Substitutions in a minibinder against MreC

The starting design is a 67-residue minibinder of four helices, and its target is the cell shape-determining protein MreC from a marine sediment metagenome, possibly just one domain of it.

Target sequence: MIPSLVISREPGNWFNSVIIDRGRADGVKENMAVATYYGLVGRVVSVDSHTAKVLLILDQRSAVGGMIQRSRDIGVVKGSESNYCYMEYLSHDADIKINDIVITSGLGSIFPKGIKIGRVVGVEKEKHALFQDVLIRPEVDFTKLEEVFVVKKPE

Starting design: MTEEDKEELREFMKSRGLTKEAKQQIAEFAEGFFKSPEQKAKSSPSTVEMFKFLLEELKKLEAEEKQ

Co-folded model of the target and the binder:
């Protein structure tokens, strides 16, 4: 893991991306996961020699494969341009409860399995035949991002 | 999946206004699901069908965007 500091934030778009003080010279590459001790922050989307841009999970361009830790049901955690994310494509039959912990599923190539994303704060089960709507509060406080880690892929 | 289920999923995807980046990430997730025998074994047949259809729709959209 590559310890990094957040050195820039977008004025007026606090929930979209941040710049970190580690780049290609430090082993940072595009599509590496970024986290804090508390949970998932986002992924690296561009890399300069000594800095990198991180797309936050709150951004509508972000979609993260997630899993309900307790039941192992899977879906997609999608940014909403707010302090919340939606977990989508969860089976209608999934047993989802308020305060369930959501972790990265490890399905796909970007995010390793088991990084905490957040907690279920809302469940709307009766709107659709195939899936249910789930509202997630991220564990990370995106207004206070200072120290983050870039997660290297295992060798 | 019934045809009504497929149309509901298509309408949901349209209503979300998915960005190109989000579509790609969702497709990678769905591809990862089908590469995980453990995850497929734990999922209901209807869940497997839903993710199969989702992946097919996302690949169609990706192909259209390359044109």
């Amino acid at each position: 893991m590559i310890p990094s500091l957040v050195i820039s934030r977008e004025p007026g778009n606090w929930f979209n991306s941040v710049i970190i003080d580690r780049g290609r010279a430090d082993g940072v590459k595009e599509n590496m996961a970024v986290a804090t001790y508390y949970g998932l922050v986002g992924r690296v989307v561009s890399v300069d020699s000594h800095t990198a841009k991180v797309l936050l999970i709150l951004d509508q361009r972000s979609a993260v494969g997630g899993m309900i830790q307790r039941s192992r049901d899977i879906g997609v955690v999608k940014g909403s341009e707010s302090n919340y994310c939606y977990m989508e494509y969860l089976s209608h039959d999934a047993d989802i409860k308020i305060n369930d912990i959501v972790i990265t599923s490890g399905l796909g190539s970007i995010f390793p399995k088991g990084i905490k994303i957040g907690r279920v704060v809302g469940v709307e089960k009766e709107k659709h035949a195939l899936f249910q709507d789930v509202l997630i509060r991220p564990e990370v406080d995106f207004t206070k991002l200072e120290e983050v880690f870039v997660v290297k892929k295992p060798e | 999946m019934t045809e009504e289920d497929k149309e509901e999923l298509r309408e949901f995807m349209k209503s979300r206004g998915l960005t190109k980046e989000a579509k790609q990430q969702i497709a990678e997730f769905a591809e990862g699901f089908f590469k995980s025998p453990e995850q497929k074994a734990k999922s209901s047949p209807s869940t497997v069908e839903m993710f199969k259809f989702l992946l097919e729709e996302l690949k169609k959209l990706e192909a259209e965007e390359k044109q």

Binder helix 1 lays L9 and F12 against target Y89 and F131, while its R16 forms a salt bridge with target E88. Helix 2 crosses the target's strands, with Q25 hydrogen bonding near target R43 and F29 covering target G65, I74, G75, V76 and L107. From helix 4, M50 and L54 meet target Y89, and F51 meets target I74. All structures and outcomes here are computed predictions, with nothing measured. Each variant is compared with the working design, the best one up to that point.

1. Once I26V/S36T/L54M is made, the binder is predicted to grip the target far more loosely than the starting design does. The shorter V26 keeps target V76 but loses A63, T36 leans more fully on target L107, and M54 stays against target Y89. Poorer filling beneath helix 2 may contribute, though the three substitutions cannot be separated.

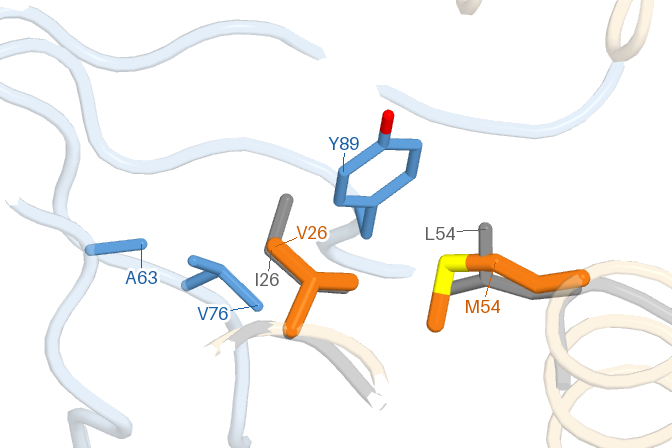
I26V and L54M beside target A63, V76 and Y89, with old side chains gray, new ones orange and target residues blue. Throughout, dashed lines are the polar contacts of just the one model drawn; only those that persist from model to model count as bonds in the text.

2. With A22P/F29W, the modelled interaction is severely undermined. P22 trades target K78 for R61. W29 keeps the phenylalanine's contacts, reaches target Y89 and hydrogen bonds to the target's G75 backbone, but helix 1 loses contacts with target E88 and Y89. Proline may distort helix 2, or the larger ring may displace the binder.

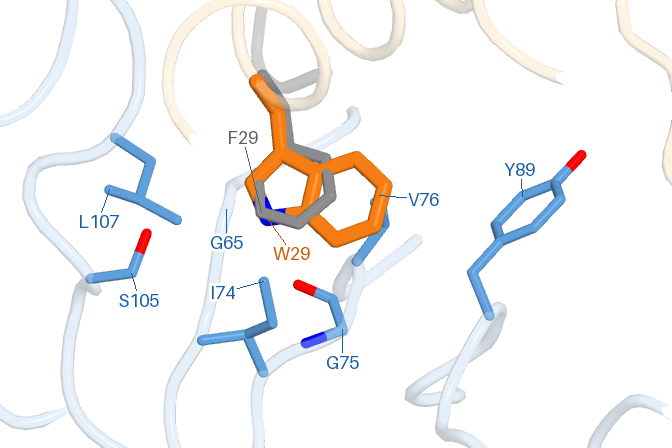
F29W among target G65, I74, G75, V76, Y89 and L107.

3. For the Q25L variant, the interface is predicted to bind better. Glutamine's hydrogen bonds to target R43 and the R61 and A63 backbone give way to leucine's nonpolar contact with R43, S62 and A63. Binder E28 also engages target G108 and S109, hydrogen bonding to the S109 backbone. Burying a hydrophobic side chain here is apparently worth more than the lost polar bonds. Q25L enters the working design.

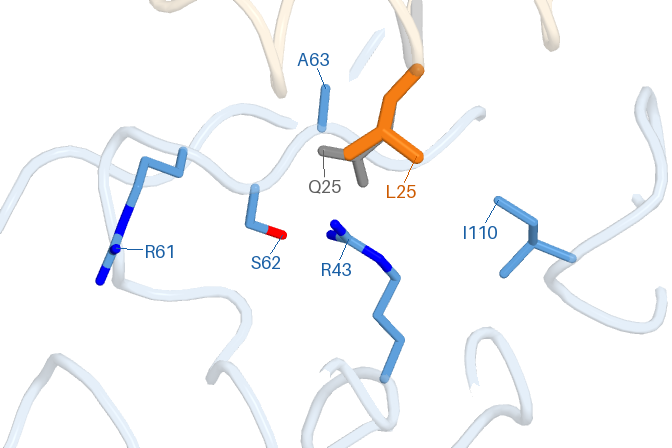
Q25L beside target R43, R61, S62 and A63.

4. With L25A/I26L/Q39W installed, the design is expected to be a far inferior binder. The model finds no reliable placement for it, so the new contacts are unknown. Alanine removes most of the side chain that covered target R43, S62 and A63, while the other substitutions alter shape near target V76 and add bulk near I74. Any of these could be responsible.

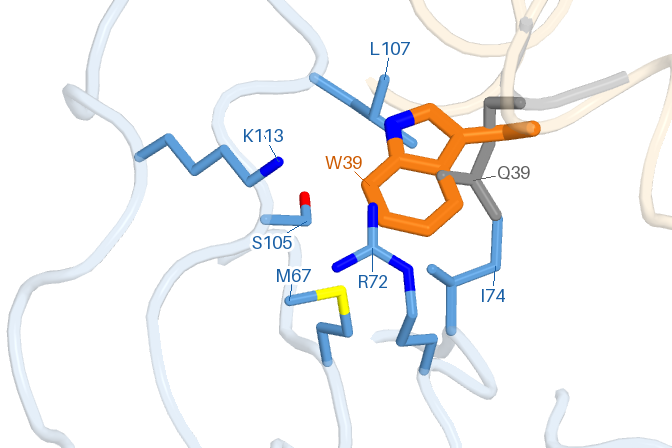
Q39W near target M67, R72, I74 and L107.

5. Once D5E/F29R is made, the predicted grip is far looser, again without a trustworthy bound structure. D5E only lengthens an acid next to target L130. The likelier culprit is F29R, which brings a charge to the nonpolar patch around target I74, V76 and L107, although it is not tested alone.

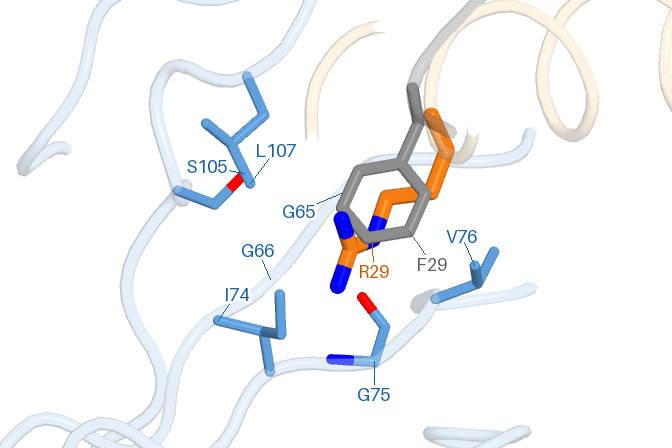
F29R laid onto the earlier design's pose, near target G65, I74, V76 and L107.

6. T19S/L25R/Q39V greatly weakens the computed interaction. S19 only grazes target R61, and V39 moves from target I74 to L107. R25 sets a positive charge close to target R43, and binder E28 loses its hold on target G108 and S109. Repulsion is a plausible contributor, and a new salt bridge from binder E21 to target R43 does not rescue the variant.

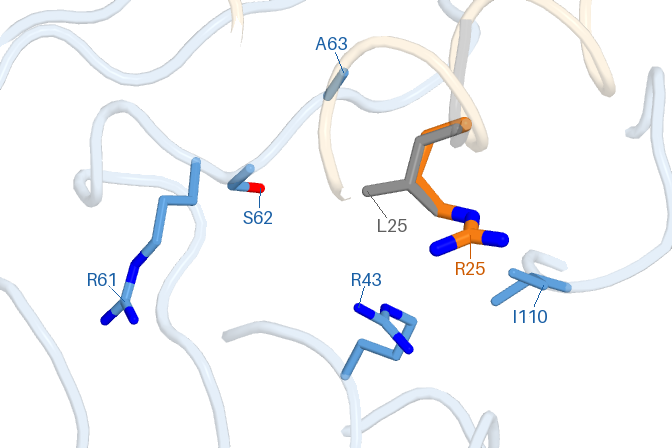
L25R beside target R43, A63 and I110.

7. For the F12M variant, predicted binding is much worse. Methionine still touches target Y89 and F131 but drops E88, and binder E8 loses target H128 and its hydrogen bond to the A129 backbone. Binder R16 gains a salt bridge with target D133, to little avail. A flat ring seems to seat helix 1 in a way that a flexible hydrophobic chain cannot.

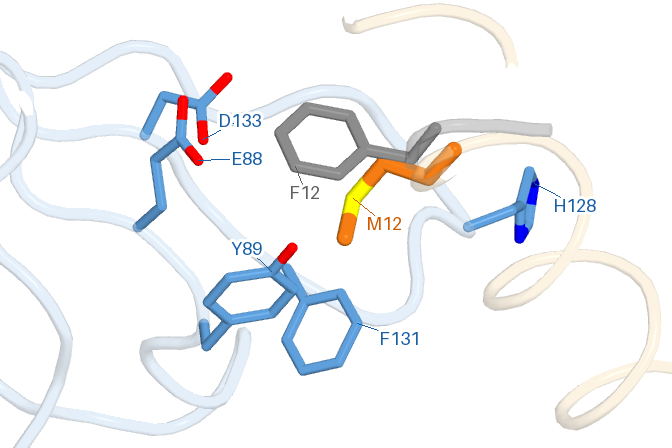
F12M beside target E88, Y89, H128 and F131.

8. With F29H installed, the model gives an inferior binder. Histidine keeps target G65, V76 and L107 and hydrogen bonds to the G75 backbone, but loses I74. The smaller, more polar ring probably covers this nonpolar patch less well. Binder K42 also ends up near the like-charged target R72.

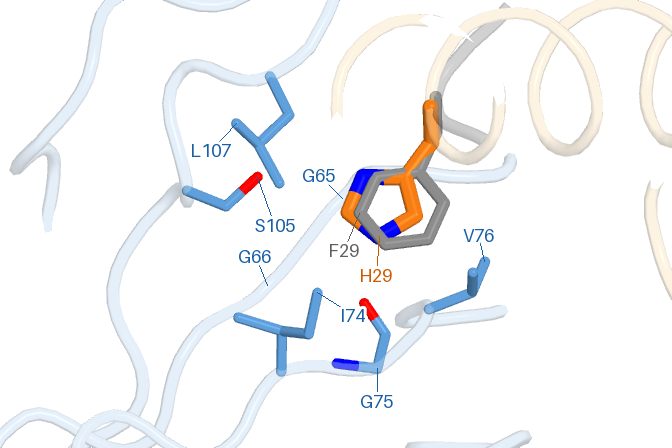
F29H among target G65, I74, G75, V76 and L107.

9. Once E28D/K59R is made, the binder is expected to hold the target more tightly. Like the glutamate, D28 rests against target G108 and S109 and hydrogen bonds to both the backbone and side chain of S109. Position 59 has no lasting target contact as either residue. The unchanged contacts leave the gain unexplained, though a shorter acid might give up less flexibility on binding. Both substitutions join Q25L in the working design.

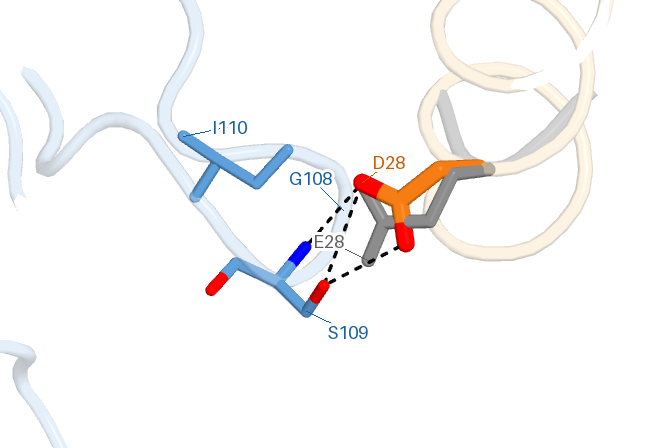
E28D beside target G108, S109 and I110.

10. With D5Q/F12R, the predicted interaction is undermined. Q5 touches target L130 as the aspartate did. R12 keeps target F131 and forms a salt bridge with D133, but gives up E88, Y89 and H128. Binder L9 also leaves target Y89, and binder E8 slips from target H128 and A129 to L130.

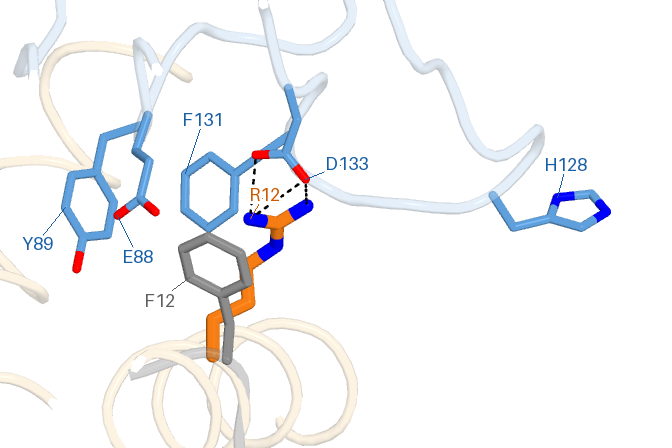
F12R beside target E88, Y89, F131 and D133.

11. For F12R alone, the modelled interface binds worse than the working design's, with the same contact changes at positions 8, 9 and 12. The arginine is therefore enough to account for the previous loss. Its salt bridge with target D133 apparently cannot replace the ring's broad contact.

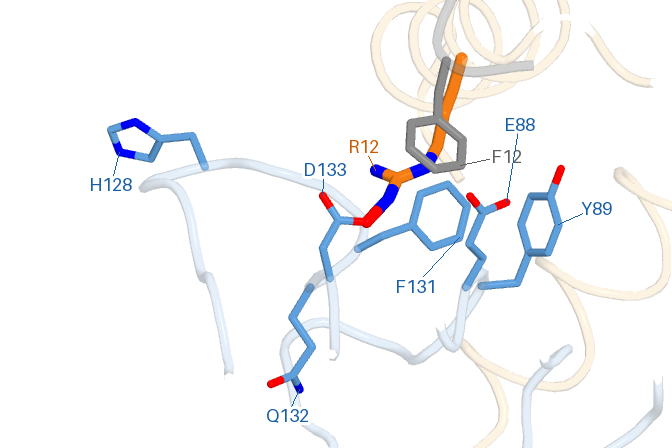
F12R near target Y89, H128, F131 and D133.

12. With F12R/Q39E/L61I installed, the design is predicted to be a far poorer binder. R12 again swaps most of the ring's contacts for target D133, and now binder R16 also loses its salt bridge with target E88. E39 keeps target L107 but not I74, and I61 stays off the interface. The drop exceeds that of F12R alone, but the excess cannot be assigned to either companion.

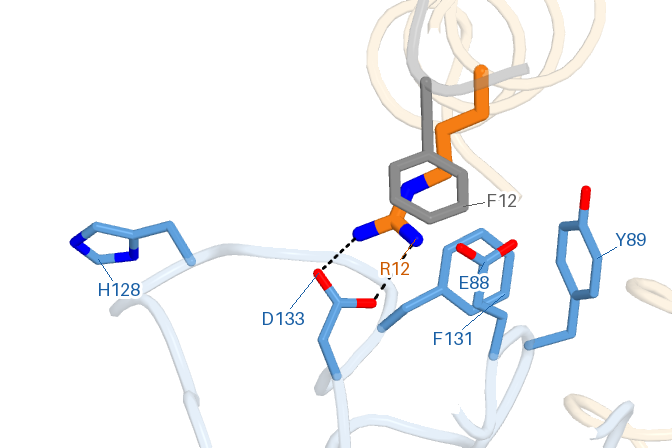
F12R with target E88, Y89, F131 and D133.

13. Once F51D is made, the computed grip is far looser, and no dependable pose emerges. The phenylalanine lay against target I74. Aspartate replaces a large hydrophobic group with a small charged one, which could disrupt both that contact and the packing of the binder's own helices.

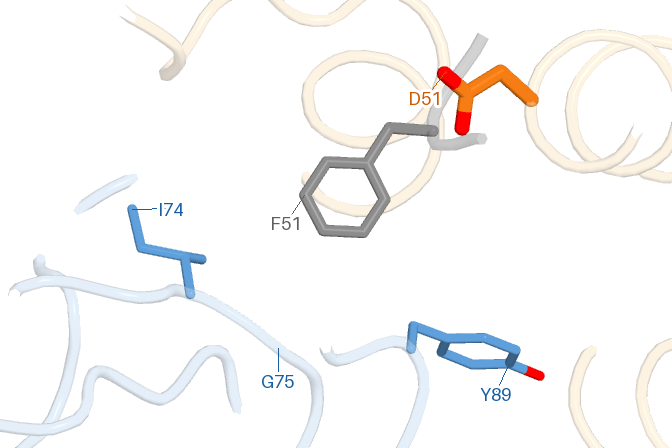
F51D near target I74, G75 and Y89.

14. With A30L/Q39E/S46T, the predicted interaction is strengthened. L30 makes no steady contact with the target, E39 retains target L107 while releasing I74, and T46 exchanges serine's hydrogen bond to target S91 for glancing contact with S91, D93 and L130. These contacts do not explain the gain. Leucine might stabilize the binder internally, but no substitution is isolated. All three are carried forward.

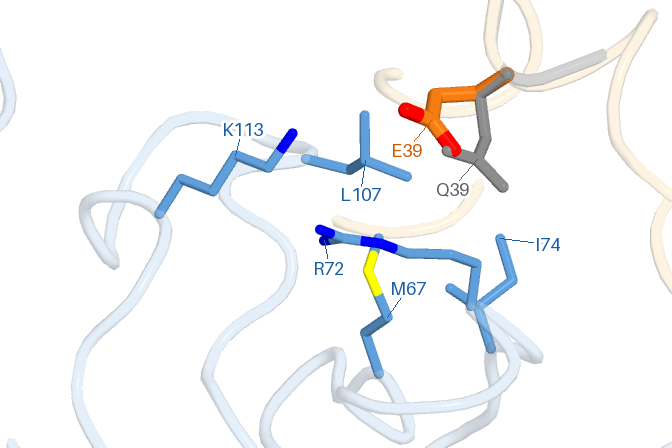
Q39E near target R72, I74 and L107.

15. For the T46Y variant, the interface is predicted to bind about the same. Tyrosine rests on target H92 and D93 where threonine only brushed the surface, and binder S44 gains a hydrogen bond to target D93. Extra contact at this edge seems to add little, so T46 stays.

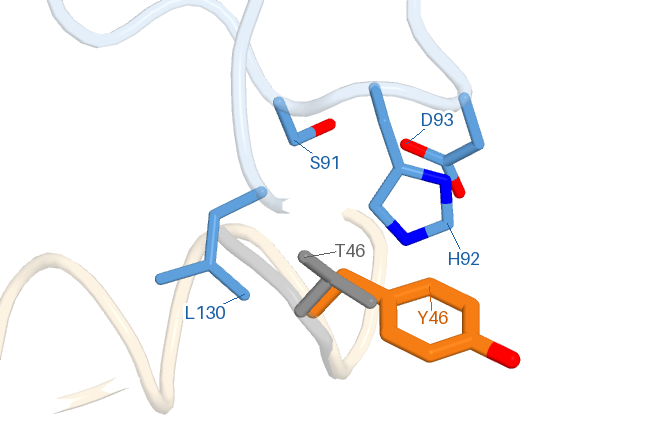
T46Y beside target S91, H92, D93 and L130.

16. With A22V/E39Q/M50K installed, the binder is expected to be inferior. V22 settles against target R61, and Q39 recovers target I74. K50 keeps target L130 and F131 and hydrogen bonds to the L130 backbone, but loses Y89, as does binder L9. Binder E8 also leaves target H128 and A129. A charge in this hydrophobic cluster may be the cost, though the other substitutions could share it.

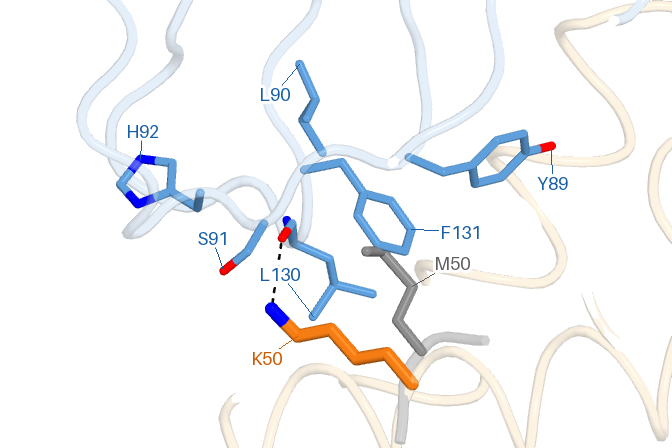
M50K beside target Y89, L130 and F131.

17. Once D5Q/P37E/A41K is made, the binder should, by prediction, grip about as tightly as the working design does. Q5 maintains the contact with target L130, and positions 37 and 41 remain clear of the target. These sites appear tolerant of such polar substitutions, and none is kept.

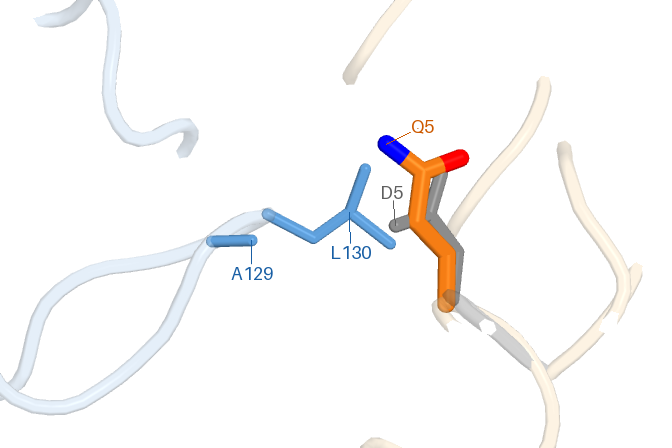
D5Q beside target A129 and L130.

18. With F51V, the modelled interaction is severely undermined. Valine no longer reaches target I74, and helix 1 rearranges, with binder D5 losing target L130 and binder E8 losing target H128 and A129. Together with F51D, this suggests that the position needs bulk and that hydrophobic character alone is insufficient.

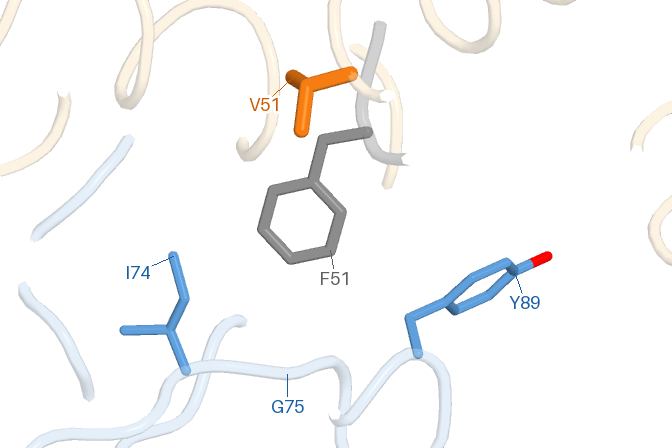
F51V near target I74, G75 and Y89.

The best design overall is variant 14, carrying Q25L/E28D/A30L/Q39E/S46T/K59R. It is predicted to bind far better than the start, with a confidently modelled interface.

Final design: MTEEDKEELREFMKSRGLTKEAKQLIADFLEGFFKSPEEKAKSSPTTVEMFKFLLEELRKLEAEEKQ

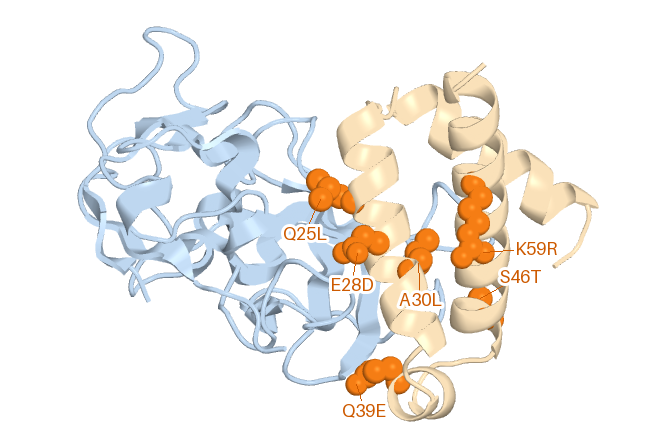
The final complex, with the target pale blue, the binder pale orange and side chains that differ from the start as orange spheres.

The predictions favor a binder that covers two largely nonpolar regions of MreC with phenylalanines. Binder F12 lies against target Y89 and F131, flanked by binder L9, M50 and L54. Binder F29 covers target G65, G75, V76 and L107, with binder F51 on the adjacent target I74. They also favor leucine at binder position 25, beside target R43, S62 and A63. Around this core, the best design keeps an acid at 28 to hydrogen bond with target S109, the salt bridge from binder R16 to target E88, and the hold of binder E8 on target H128 and A129. Binder positions 5, 37, 41 and 46 appear more permissive.

The predictions argue against making any of the three phenylalanines smaller, more flexible or more polar, even when a hydrogen bond or salt bridge is gained. With less certainty, because these substitutions come only in combination, they also disfavor a positive charge at binder position 25 or 50 and proline within helix 2.